# Nanobody Design Against an HxlR-Family Transcriptional Regulator: Side Chains at the Interface

The target is a transcriptional regulator of the HxlR family, from Cyanobacteriota.

Target sequence: MQLSQSRNLPKKIPASQPTVAHIVEHTLGCKWMLEVLRLIRQGINRPGAMTRATEGLTTKVLNERLVDLVNFGIVEKVAYPEIPPRVEYKLTAFGSRFVEILDMIDDLEEYCQSRL

Starting nanobody, with both chains numbered sequentially from the first residue shown: EVQLVESGGGLVQAGESLRLSCAASGSISSYSRWGWYRQPPGKQREGVAAIFSNGETLYAESVKGRFAISKANAKNTVYLQMNSLRPEDTAVYYCKVRLTFVPYWGQGTQVTVSS

Structure prediction before any mutation:
């Protein structure tokens, strides 16, 4: 006799929304995250251009960081139906406010270093 | 890559004014902190003025009331208006910007104030 188990859950359960505090912790603590965000803020927003601009950043790691930034709602992926396809990553409205918080932390760093 | 180009330095007499400019490549001027530093002859580099990402400004006590920092976001440019210059203001002046925790420096511009 077989016991059956009804475990046909979806392969991927949608993630709960992280708090802004968790997003900050992950963004500051994850290697390459700030570099990728810096590139996007400079207008280097295509994956190929990002890897070319950043020694040691692999395509695999870059894609993982971009997935995280999209999932956090910081950036959005914009796909253009060209041949070959063109993909750009741009700050969202939430992302623009989020980087203002990062800028305030960075202002504090400069305040300390400048001794003003 | 962020590049900064300072201009506006020179030789002036005490009591005169100069305006320094620092232009940044790209479109980062709205999202980063700008600062001016100076290195007097034989001394360590010191902070002069800063403008924060929220527009707040700070000044070294020795320049308060004489110097003014401002930025023009549309031009990716920060300025230092230096009035009532004194011989002790003689230094190499550097602009600095920070973008997402990375500092970028200009190469410096000489300001010389003679008596």
């Amino acid at each position: 006799m077989q016991l059956s188990q009804s475990r046909n859950l979806p392969k991927k359960i949608p993630a709960s929304q992280p708090t802004v505090a968790h997003i900050v912790e992950h963004t500051l603590g994850c290697k390459w995250m700030l570099e990728v965000l810096r590139l996007i803020r400079q207008g280097i927003n295509r994956p190929g251009a990002m890897t070319r601009a950043t020694e040691g950043l692999t395509t695999k790691v870059l894609n993982e960081r971009l997935v995280d930034l999209v999932n956090f709602g910081i950036v959005e992926k914009v796909a253009y139906p060209e041949i070959p396809p063109r993909v750009e990553y741009k700050l969202t409205a939430f992302g623009s406010r989020f980087v203002e918080i990062l800028d305030m932390i960075d202002d504090l760093e400069e305040y300390c270093q400048s001794r003003l | 890559e962020v590049q900064l180009v300072e201009s506006g330095g020179g030789l002036v007499q005490a009591g005169e004014s100069l305006r320094l400019s620092c232009a940044a490549s790209g479109s980062i001027s709205s999202y980063s902190r700008w600062g001016w530093y100076r290195q007097p002859p034989g001394k360590q580099r010191e902070g002069v003025a800063a403008i924060f990402s929220n527009g707040e400004t700070l000044y070294a006590e020795s320049v308060k009331g004489r110097f003014a920092i401002s930025k023009a976001n549309a031009k990716n440019t920060v300025y230092l208006q230096m009035n009532s210059l004194r011989p002790e203001d003689t230094a190499v002046y550097y602009c600095k910007v920070r973008l997402t925790f990375v500092p970028y420096w200009g190469q410096g511009t000489q300001v010389t104030v003679s008596s």

Every structure and every change in binding described here comes from a computer model's prediction, not from a laboratory measurement.

## Trial 1: p.Arg98Ser

Variant p.Arg98Ser: predicted target affinity versus the running best, here the starting design, is lower. Residue 98 lies in CDR3 of the binder. Its arginine forms a salt bridge with target Asp106 and packs against Asp106, Glu109 and Glu110. The serine keeps only a hydrogen bond to Asp106. Nearby, binder Lys96 loses its hydrogen bond to target Gln113, and Tyr31 no longer packs on Arg41. A likely reason is that serine is small and uncharged, so it cannot replace arginine's reach and positive charge beside these acids. The starting design stays the running best.

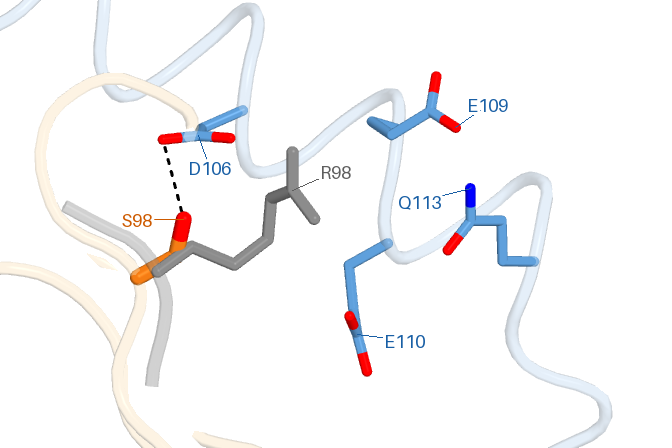
Close-up of p.Arg98Ser, with the old side chain in gray, the new one in orange and target residues Asp106, Glu109, Glu110 and Gln113 in blue. Here and below, any dashes link polar atoms that lie close in one sampled model; a bond that most other predictions lack is treated as absent in the text.

## Trial 2: p.Tyr31Phe + p.Phe101Leu + p.Val102Pro

What p.Tyr31Phe + p.Phe101Leu + p.Val102Pro does, basically, is reduce predicted binding, and by a large margin. In the running best, CDR1 Tyr31 contacts target Arg41, partly through a backbone hydrogen bond. In CDR3, Phe101 packs among Leu28, Leu34, Leu102 and Ile105 and hydrogen-bonds to Asp106 through its backbone, while Val102 packs on Arg38. The model finds no reliable placement for the variant, so there are no new contacts to compare. Leucine is smaller than phenylalanine and may fill the greasy site less well, but the changes came together and none can be singled out. The starting design remains the running best.

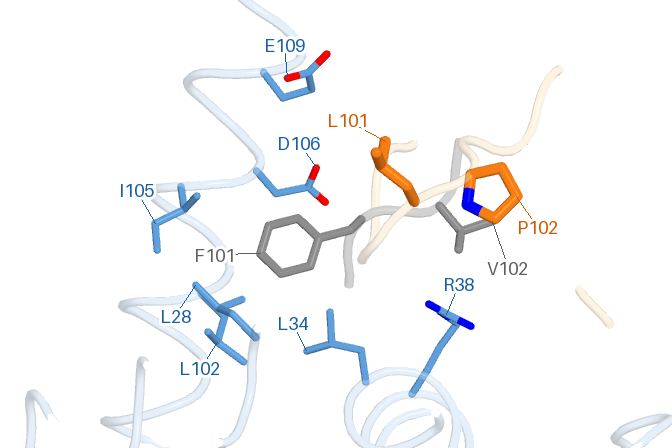
Close-up of p.Phe101Leu and p.Val102Pro, with the variant laid onto the earlier design's pose, near target residues Leu28, Leu34, Arg38, Leu102, Ile105, Asp106 and Glu109.

## Trial 3: p.Ala50Phe

With p.Ala50Phe in place, the binder is predicted to outperform the running best. Residue 50 sits in CDR2, where the alanine makes no lasting contact with the target. The phenylalanine packs against target Glu110, Ser114 and Leu116. Elsewhere, binder Arg33 shifts its packing from Asp107 to Asp106, Arg98 gains a hydrogen bond to Gln113, and Tyr31 lets go of Arg41. The probable gain is simply size: a large aromatic ring covers target surface that a methyl group cannot reach. This design, with Phe50, becomes the running best.

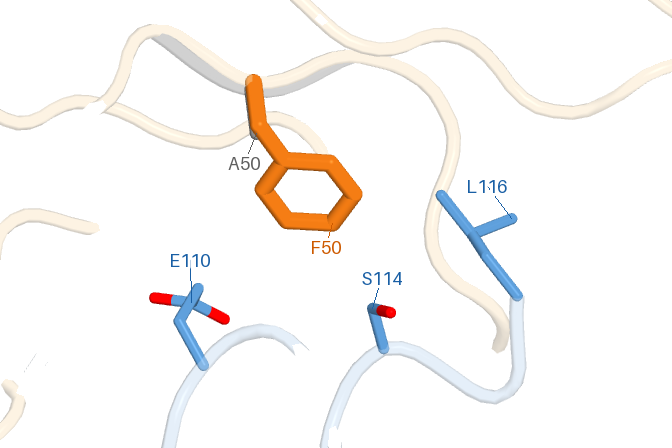
Close-up of p.Ala50Phe with target residues Glu110, Ser114 and Leu116.

## Trial 4: p.Lys96Tyr + p.Val102Glu

p.Lys96Tyr + p.Val102Glu on the target: probable impairment, and a large one by the model's estimate. In CDR3 of the running best, Lys96 forms a salt bridge with target Glu110 and a hydrogen bond to Gln113. Tyr96 makes only slight contact with Glu110. Glu102 still packs on Arg38, as the valine did. Binder Arg33 moves its salt bridge from Asp103 to Glu110, which does not rescue the design. Losing a positive charge next to Glu110 plausibly contributes, though the part played by p.Val102Glu is not separated out. The Phe50 design stays the running best.

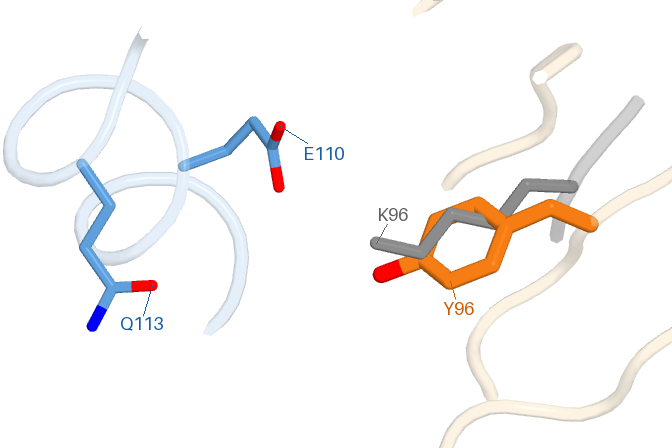
Close-up of p.Lys96Tyr with target residues Glu110 and Gln113.

## Trial 5: p.Phe52Leu + p.Ser53Asp + p.Leu58Phe

Introduced into the binder, p.Phe52Leu + p.Ser53Asp + p.Leu58Phe gives a predicted affinity that is compromised. All these residues are in CDR2. Leu52 keeps the packing on target Asp107 but loses that on Glu110. Ser53 had hydrogen-bonded to Asp107 through both backbone and side chain; Asp53 has neither bond and sits near Asp103, another acid. Phe58 loses Tyr111 and only grazes Leu116. Repulsion between like charges at position 53 is a reasonable suspect, but the trial cannot divide the blame. The running best is unchanged.

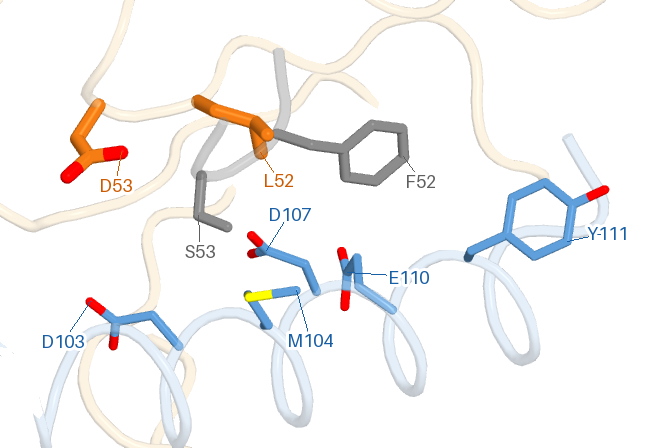
Close-up of p.Phe52Leu and p.Ser53Asp with target residues Asp103, Met104, Asp107, Glu110 and Tyr111.

## Trial 6: p.Lys96Arg + p.Arg98Lys + p.Phe101Leu

Variant p.Lys96Arg + p.Arg98Lys + p.Phe101Leu: predicted target affinity versus the running best is much lower. Before the change, Lys96 pairs with target Glu110, Arg98 pairs with Asp106, and Phe101 packs among Leu28, Leu34, Leu102 and Ile105. Afterward the model offers no dependable pose, so the fate of these contacts is unknown. Positions 96 and 98 both keep their positive charge, so lost charge cannot be the explanation. The smaller Leu101 may matter, but no variant here tests it alone. The Phe50 design is still the one to beat.

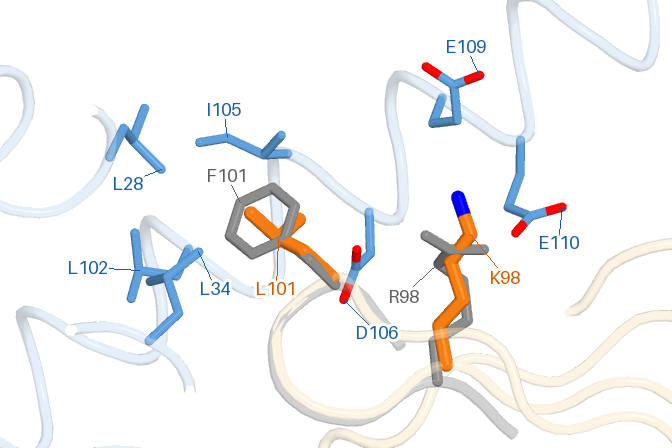
Close-up of p.Phe101Leu and p.Arg98Lys with target residues Leu28, Leu34, Leu102, Ile105, Asp106, Glu109 and Glu110.

## Trial 7: p.Phe50Tyr + p.Phe52Leu

What p.Phe50Tyr + p.Phe52Leu does, basically, is reduce predicted binding. In CDR2, Tyr50 keeps all of Phe50's packing, on target Glu110, Ser114 and Leu116, and adds a hydrogen bond to Glu110. Leu52 still packs on Asp107 but trades Glu110 for Tyr111. On paper this looks like an even exchange or better, so the contacts do not explain the drop. It is a useful reminder that an added hydrogen bond does not guarantee a better prediction. Neither change is carried forward.

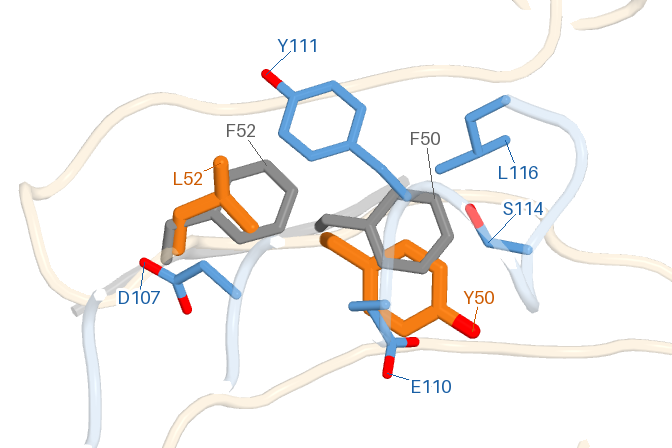
Close-up of p.Phe50Tyr and p.Phe52Leu with target residues Asp107, Glu110, Tyr111, Ser114 and Leu116.

## Trial 8: p.Tyr104Phe

With p.Tyr104Phe in place, the binder is predicted to underperform the running best. Tyr104, toward the end of CDR3, lies at the edge of the interface, with only light contact to target Arg38 and Gln42. Phe104 retains a faint touch on Gln42 alone. The change removes a single hydroxyl group, yet losses appear elsewhere: binder Arg33 gives up its salt bridge with Asp103, and Lys96 its hydrogen bond to Gln113. How the change at 104 leads to those losses is not clear from the contacts. The running best keeps Tyr104.

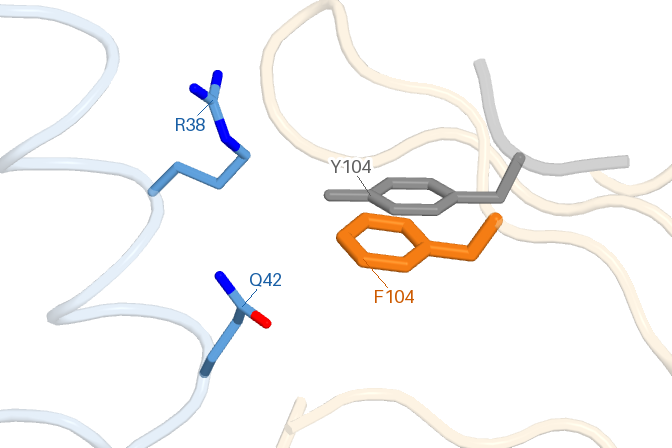
Close-up of p.Tyr104Phe with target residues Arg38 and Gln42.

## Trial 9: p.Ile28Leu + p.Arg98Gly

p.Ile28Leu + p.Arg98Gly on the target: probable impairment, according to the model. Residue 28, in CDR1, is peripheral both before and after, brushing target Arg41 and, as leucine, Gln42 too. At 98 the contrast is sharp: the arginine's salt bridge with Asp106, its hydrogen bond to Gln113 and its packing on the neighboring acids all vanish, since glycine has no side chain to make them. Binder Arg33 swings its salt bridge to Glu110, away from Asp103 and Asp107. The loss at 98 is the likelier cause, in keeping with p.Arg98Ser alone. The Phe50 design stays in front.

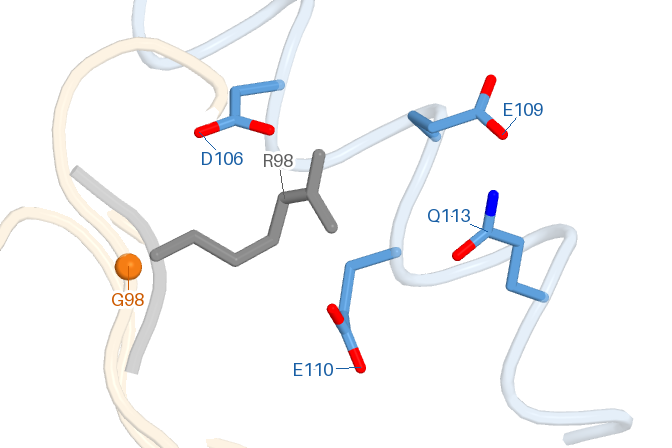
Close-up of p.Arg98Gly with target residues Asp106, Glu109, Glu110 and Gln113.

## Trial 10: p.Phe52Trp + p.Ser53Lys + p.Arg98Asp

Introduced into the binder, p.Phe52Trp + p.Ser53Lys + p.Arg98Asp gives a predicted affinity that is badly compromised. The running best uses CDR2 Phe52 and Ser53 to hold target Asp107, and CDR3 Arg98 to pair with Asp106. The model cannot place the variant with any assurance, so its contacts remain unread. Asp98 would bring a negative charge to a surface already lined with Asp106, Glu109 and Glu110, which is probably unfavorable. The effects of Trp52 and Lys53 cannot be separated from it. Nothing is carried forward.

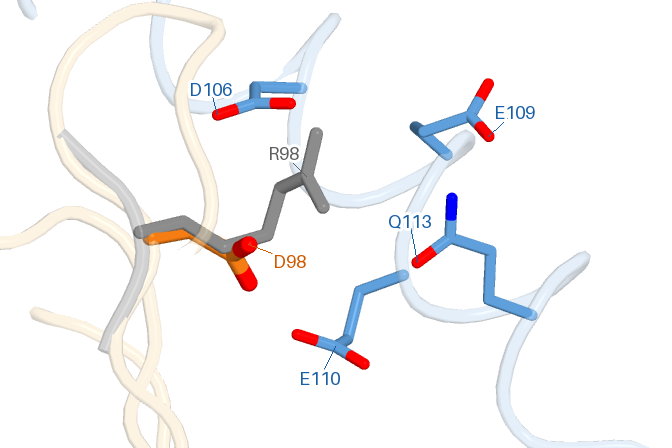
Close-up of p.Arg98Asp, with the variant laid onto the earlier design's pose, near target residues Asp106, Glu109, Glu110 and Gln113.

## Trial 11: p.Arg98Met + p.Thr100Tyr

Variant p.Arg98Met + p.Thr100Tyr: predicted target affinity versus the running best is much lower. Both residues are in CDR3. Met98 still packs on target Asp106, Glu109 and Glu110 but has no charge with which to form the salt bridge. Tyr100 looks productive, packing on Leu37, Arg38, Arg41 and Leu102 and keeping its hydrogen bond to Arg41. Its neighbor Phe101, however, loses Leu28 and Leu102. The missing charge at 98 probably hurts, while the effect of Tyr100 by itself stays open. The running best does not change.

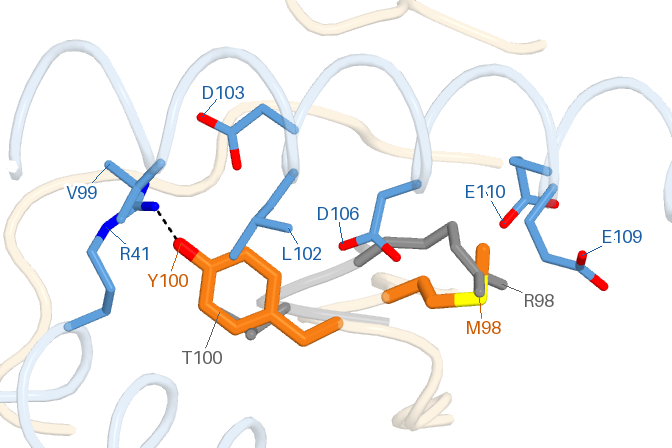
Close-up of p.Thr100Tyr and p.Arg98Met with target residues Arg41, Val99, Leu102, Asp103, Asp106, Glu109 and Glu110.

## Trial 12: p.Arg98Tyr + p.Phe101Tyr

What p.Arg98Tyr + p.Phe101Tyr does, basically, is reduce predicted binding by a wide margin. Arg98 had paired with target Asp106, and Phe101 had packed among Leu28, Leu34, Leu102 and Ile105. No trustworthy pose emerges for the variant. Tyr98 lacks the arginine's positive charge, and Tyr101 would bring a polar hydroxyl toward a greasy site; either could contribute, and the trial does not say which. The Phe50 design holds its place.

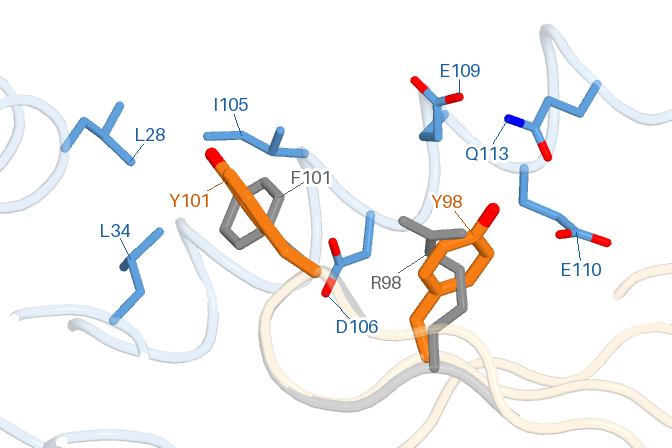
Close-up of p.Phe101Tyr and p.Arg98Tyr with target residues Leu28, Leu34, Ile105, Asp106, Glu109, Glu110 and Gln113.

## Trial 13: p.Thr100Phe + p.Val102Ala

With p.Thr100Phe + p.Val102Ala in place, the binder is predicted to outperform the running best. In CDR3, Thr100 packs on target Leu34 and Arg38 and hydrogen-bonds to Arg41. Phe100 gives up that last bond but extends its packing to Leu37, Arg41, Val99 and Leu102, keeping its backbone hydrogen bond to Arg38. Ala102 still packs on Arg38, as valine did. The broad nonpolar ring at 100 probably accounts for much of the gain, though the two changes were not tested apart. Both are carried forward, alongside Phe50.

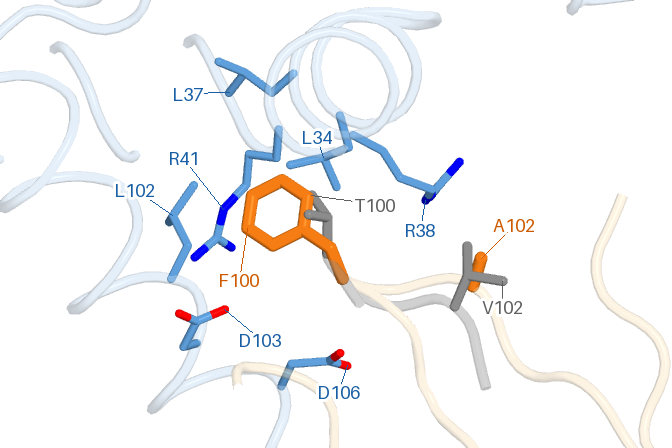
Close-up of p.Thr100Phe and p.Val102Ala with target residues Leu34, Leu37, Arg38, Arg41, Leu102, Asp103 and Asp106.

## Trial 14: p.Trp34Met + p.Phe52Lys + p.Pro103Asp

p.Trp34Met + p.Phe52Lys + p.Pro103Asp on the target: probable improvement, in the model's view. Residue 34, in CDR1, has no stable contact with the target in either form. In CDR2, Lys52 drops Phe52's packing on target Glu110 and Tyr111 but gains a salt bridge with Asp107. In CDR3, Asp103 lies near Glu110, a like charge that would not be expected to help. Binder Ser30 now engages Arg41 and Gln42. The opposite charges of Lys52 and Asp107 offer the most natural explanation, but the credit remains shared. All these changes join the running best.

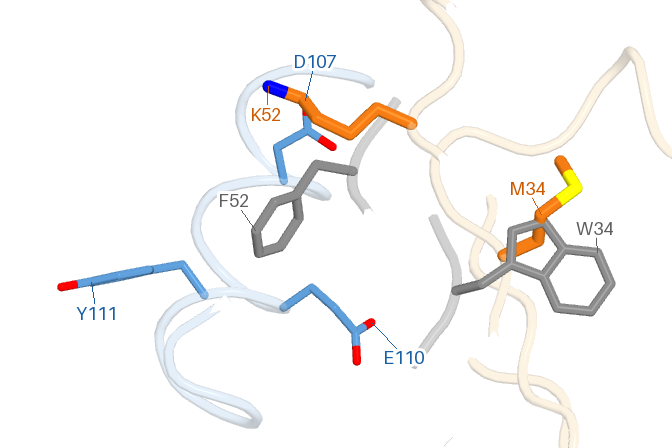
Close-up of p.Phe52Lys and p.Trp34Met with target residues Asp107, Glu110 and Tyr111.

## Trial 15: p.Phe100Met + p.Phe101Val

Introduced into the binder, p.Phe100Met + p.Phe101Val gives a predicted affinity that is severely compromised. Met100 keeps most of Phe100's contacts, losing only target Leu102. Val101 retains the backbone hydrogen bond to Asp106 but loses all its packing on Leu28, Leu34, Leu102 and Ile105. In CDR1, Ser30 and Tyr31 lose Gln42, and Ser32 loses Asp103. Valine is probably too small to fill the space phenylalanine occupied, though Met100 may share the blame. The running best keeps both phenylalanines.

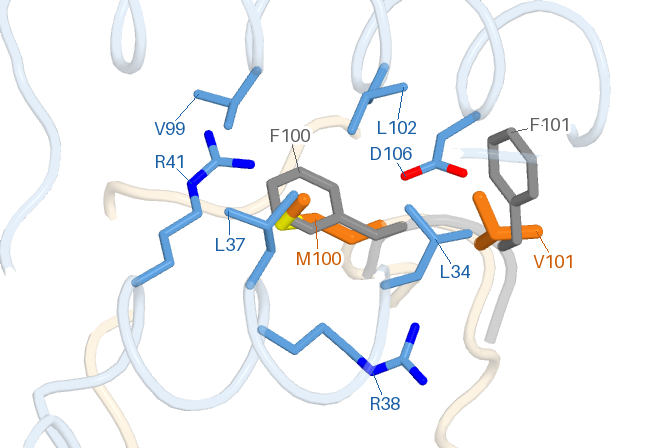
Close-up of p.Phe100Met and p.Phe101Val with target residues Leu34, Leu37, Arg38, Arg41, Val99, Leu102 and Asp106.

## Trial 16: p.Tyr31Ser + p.Tyr59Pro + p.Phe101Val

Variant p.Tyr31Ser + p.Tyr59Pro + p.Phe101Val: predicted target affinity versus the running best is far lower. Here CDR1 Tyr31 hydrogen-bonds to target Gln42, CDR2 Tyr59 lightly touches Leu116, and CDR3 Phe101 packs among Leu28, Leu34, Leu102 and Ile105. The model gives no pose worth interpreting for the variant. The smaller Val101 may again leave the greasy site underfilled, but the other changes cloud the reading. The design from trial 14 is therefore the overall best, predicted to bind far better than the starting nanobody.

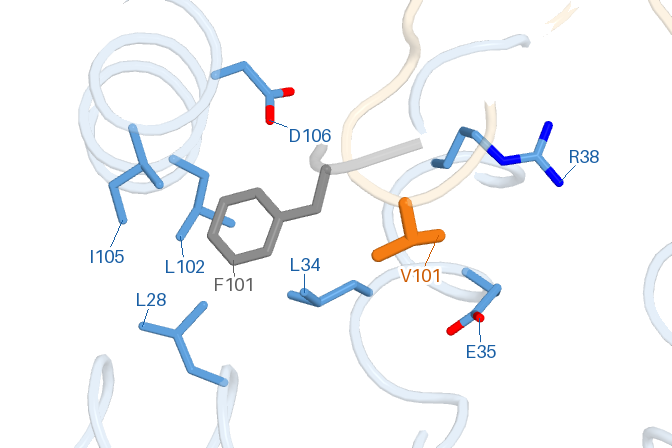
Close-up of p.Phe101Val with target residues Leu28, Leu34, Glu35, Arg38, Leu102, Ile105 and Asp106.

Final design: EVQLVESGGGLVQAGESLRLSCAASGSISSYSRMGWYRQPPGKQREGVAFIKSNGETLYAESVKGRFAISKANAKNTVYLQMNSLRPEDTAVYYCKVRLFFADYWGQGTQVTVSS

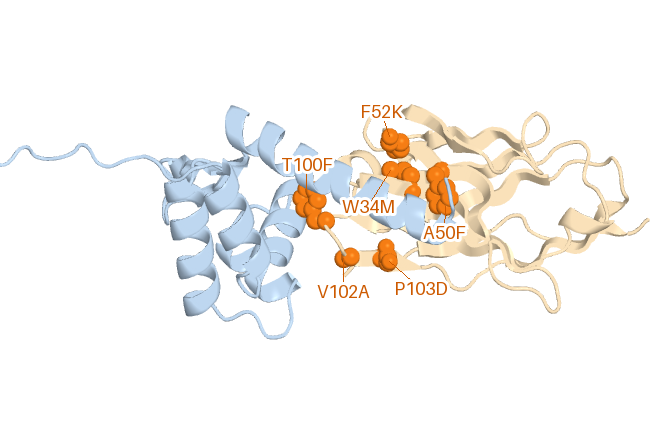
The whole final complex, with the target in pale blue, the binder in pale orange and the side chains that differ from the start as orange spheres.

## What this target wants from a binder

The predictions favor a binder that meets two kinds of surface. One is acidic, formed by target Asp103, Asp106, Asp107, Glu109 and Glu110. Here they favor Arg98, since every replacement tried ranks lower, and serine does so on its own. Lys96 also looks worth keeping, and Lys52 suits Asp107, though neither has been tested in isolation.

The other surface is greasy, formed by Leu28, Leu34, Leu37, Val99, Leu102 and Ile105. Phe101 seems to be its anchor: leucine, valine and tyrosine there all accompany large predicted losses, always with other changes present. Phe100 adds useful breadth beside it. Phe50, supported by a trial of its own, covers Glu110, Ser114 and Leu116.

The predictions advise against removing positive charge at 96 or 98, adding an acid at 53, or shrinking Phe101. Tyr104 is best left alone, even though its contacts do not show why. Met34, Ala102 and Asp103 belong to the best design, but their individual worth is unknown.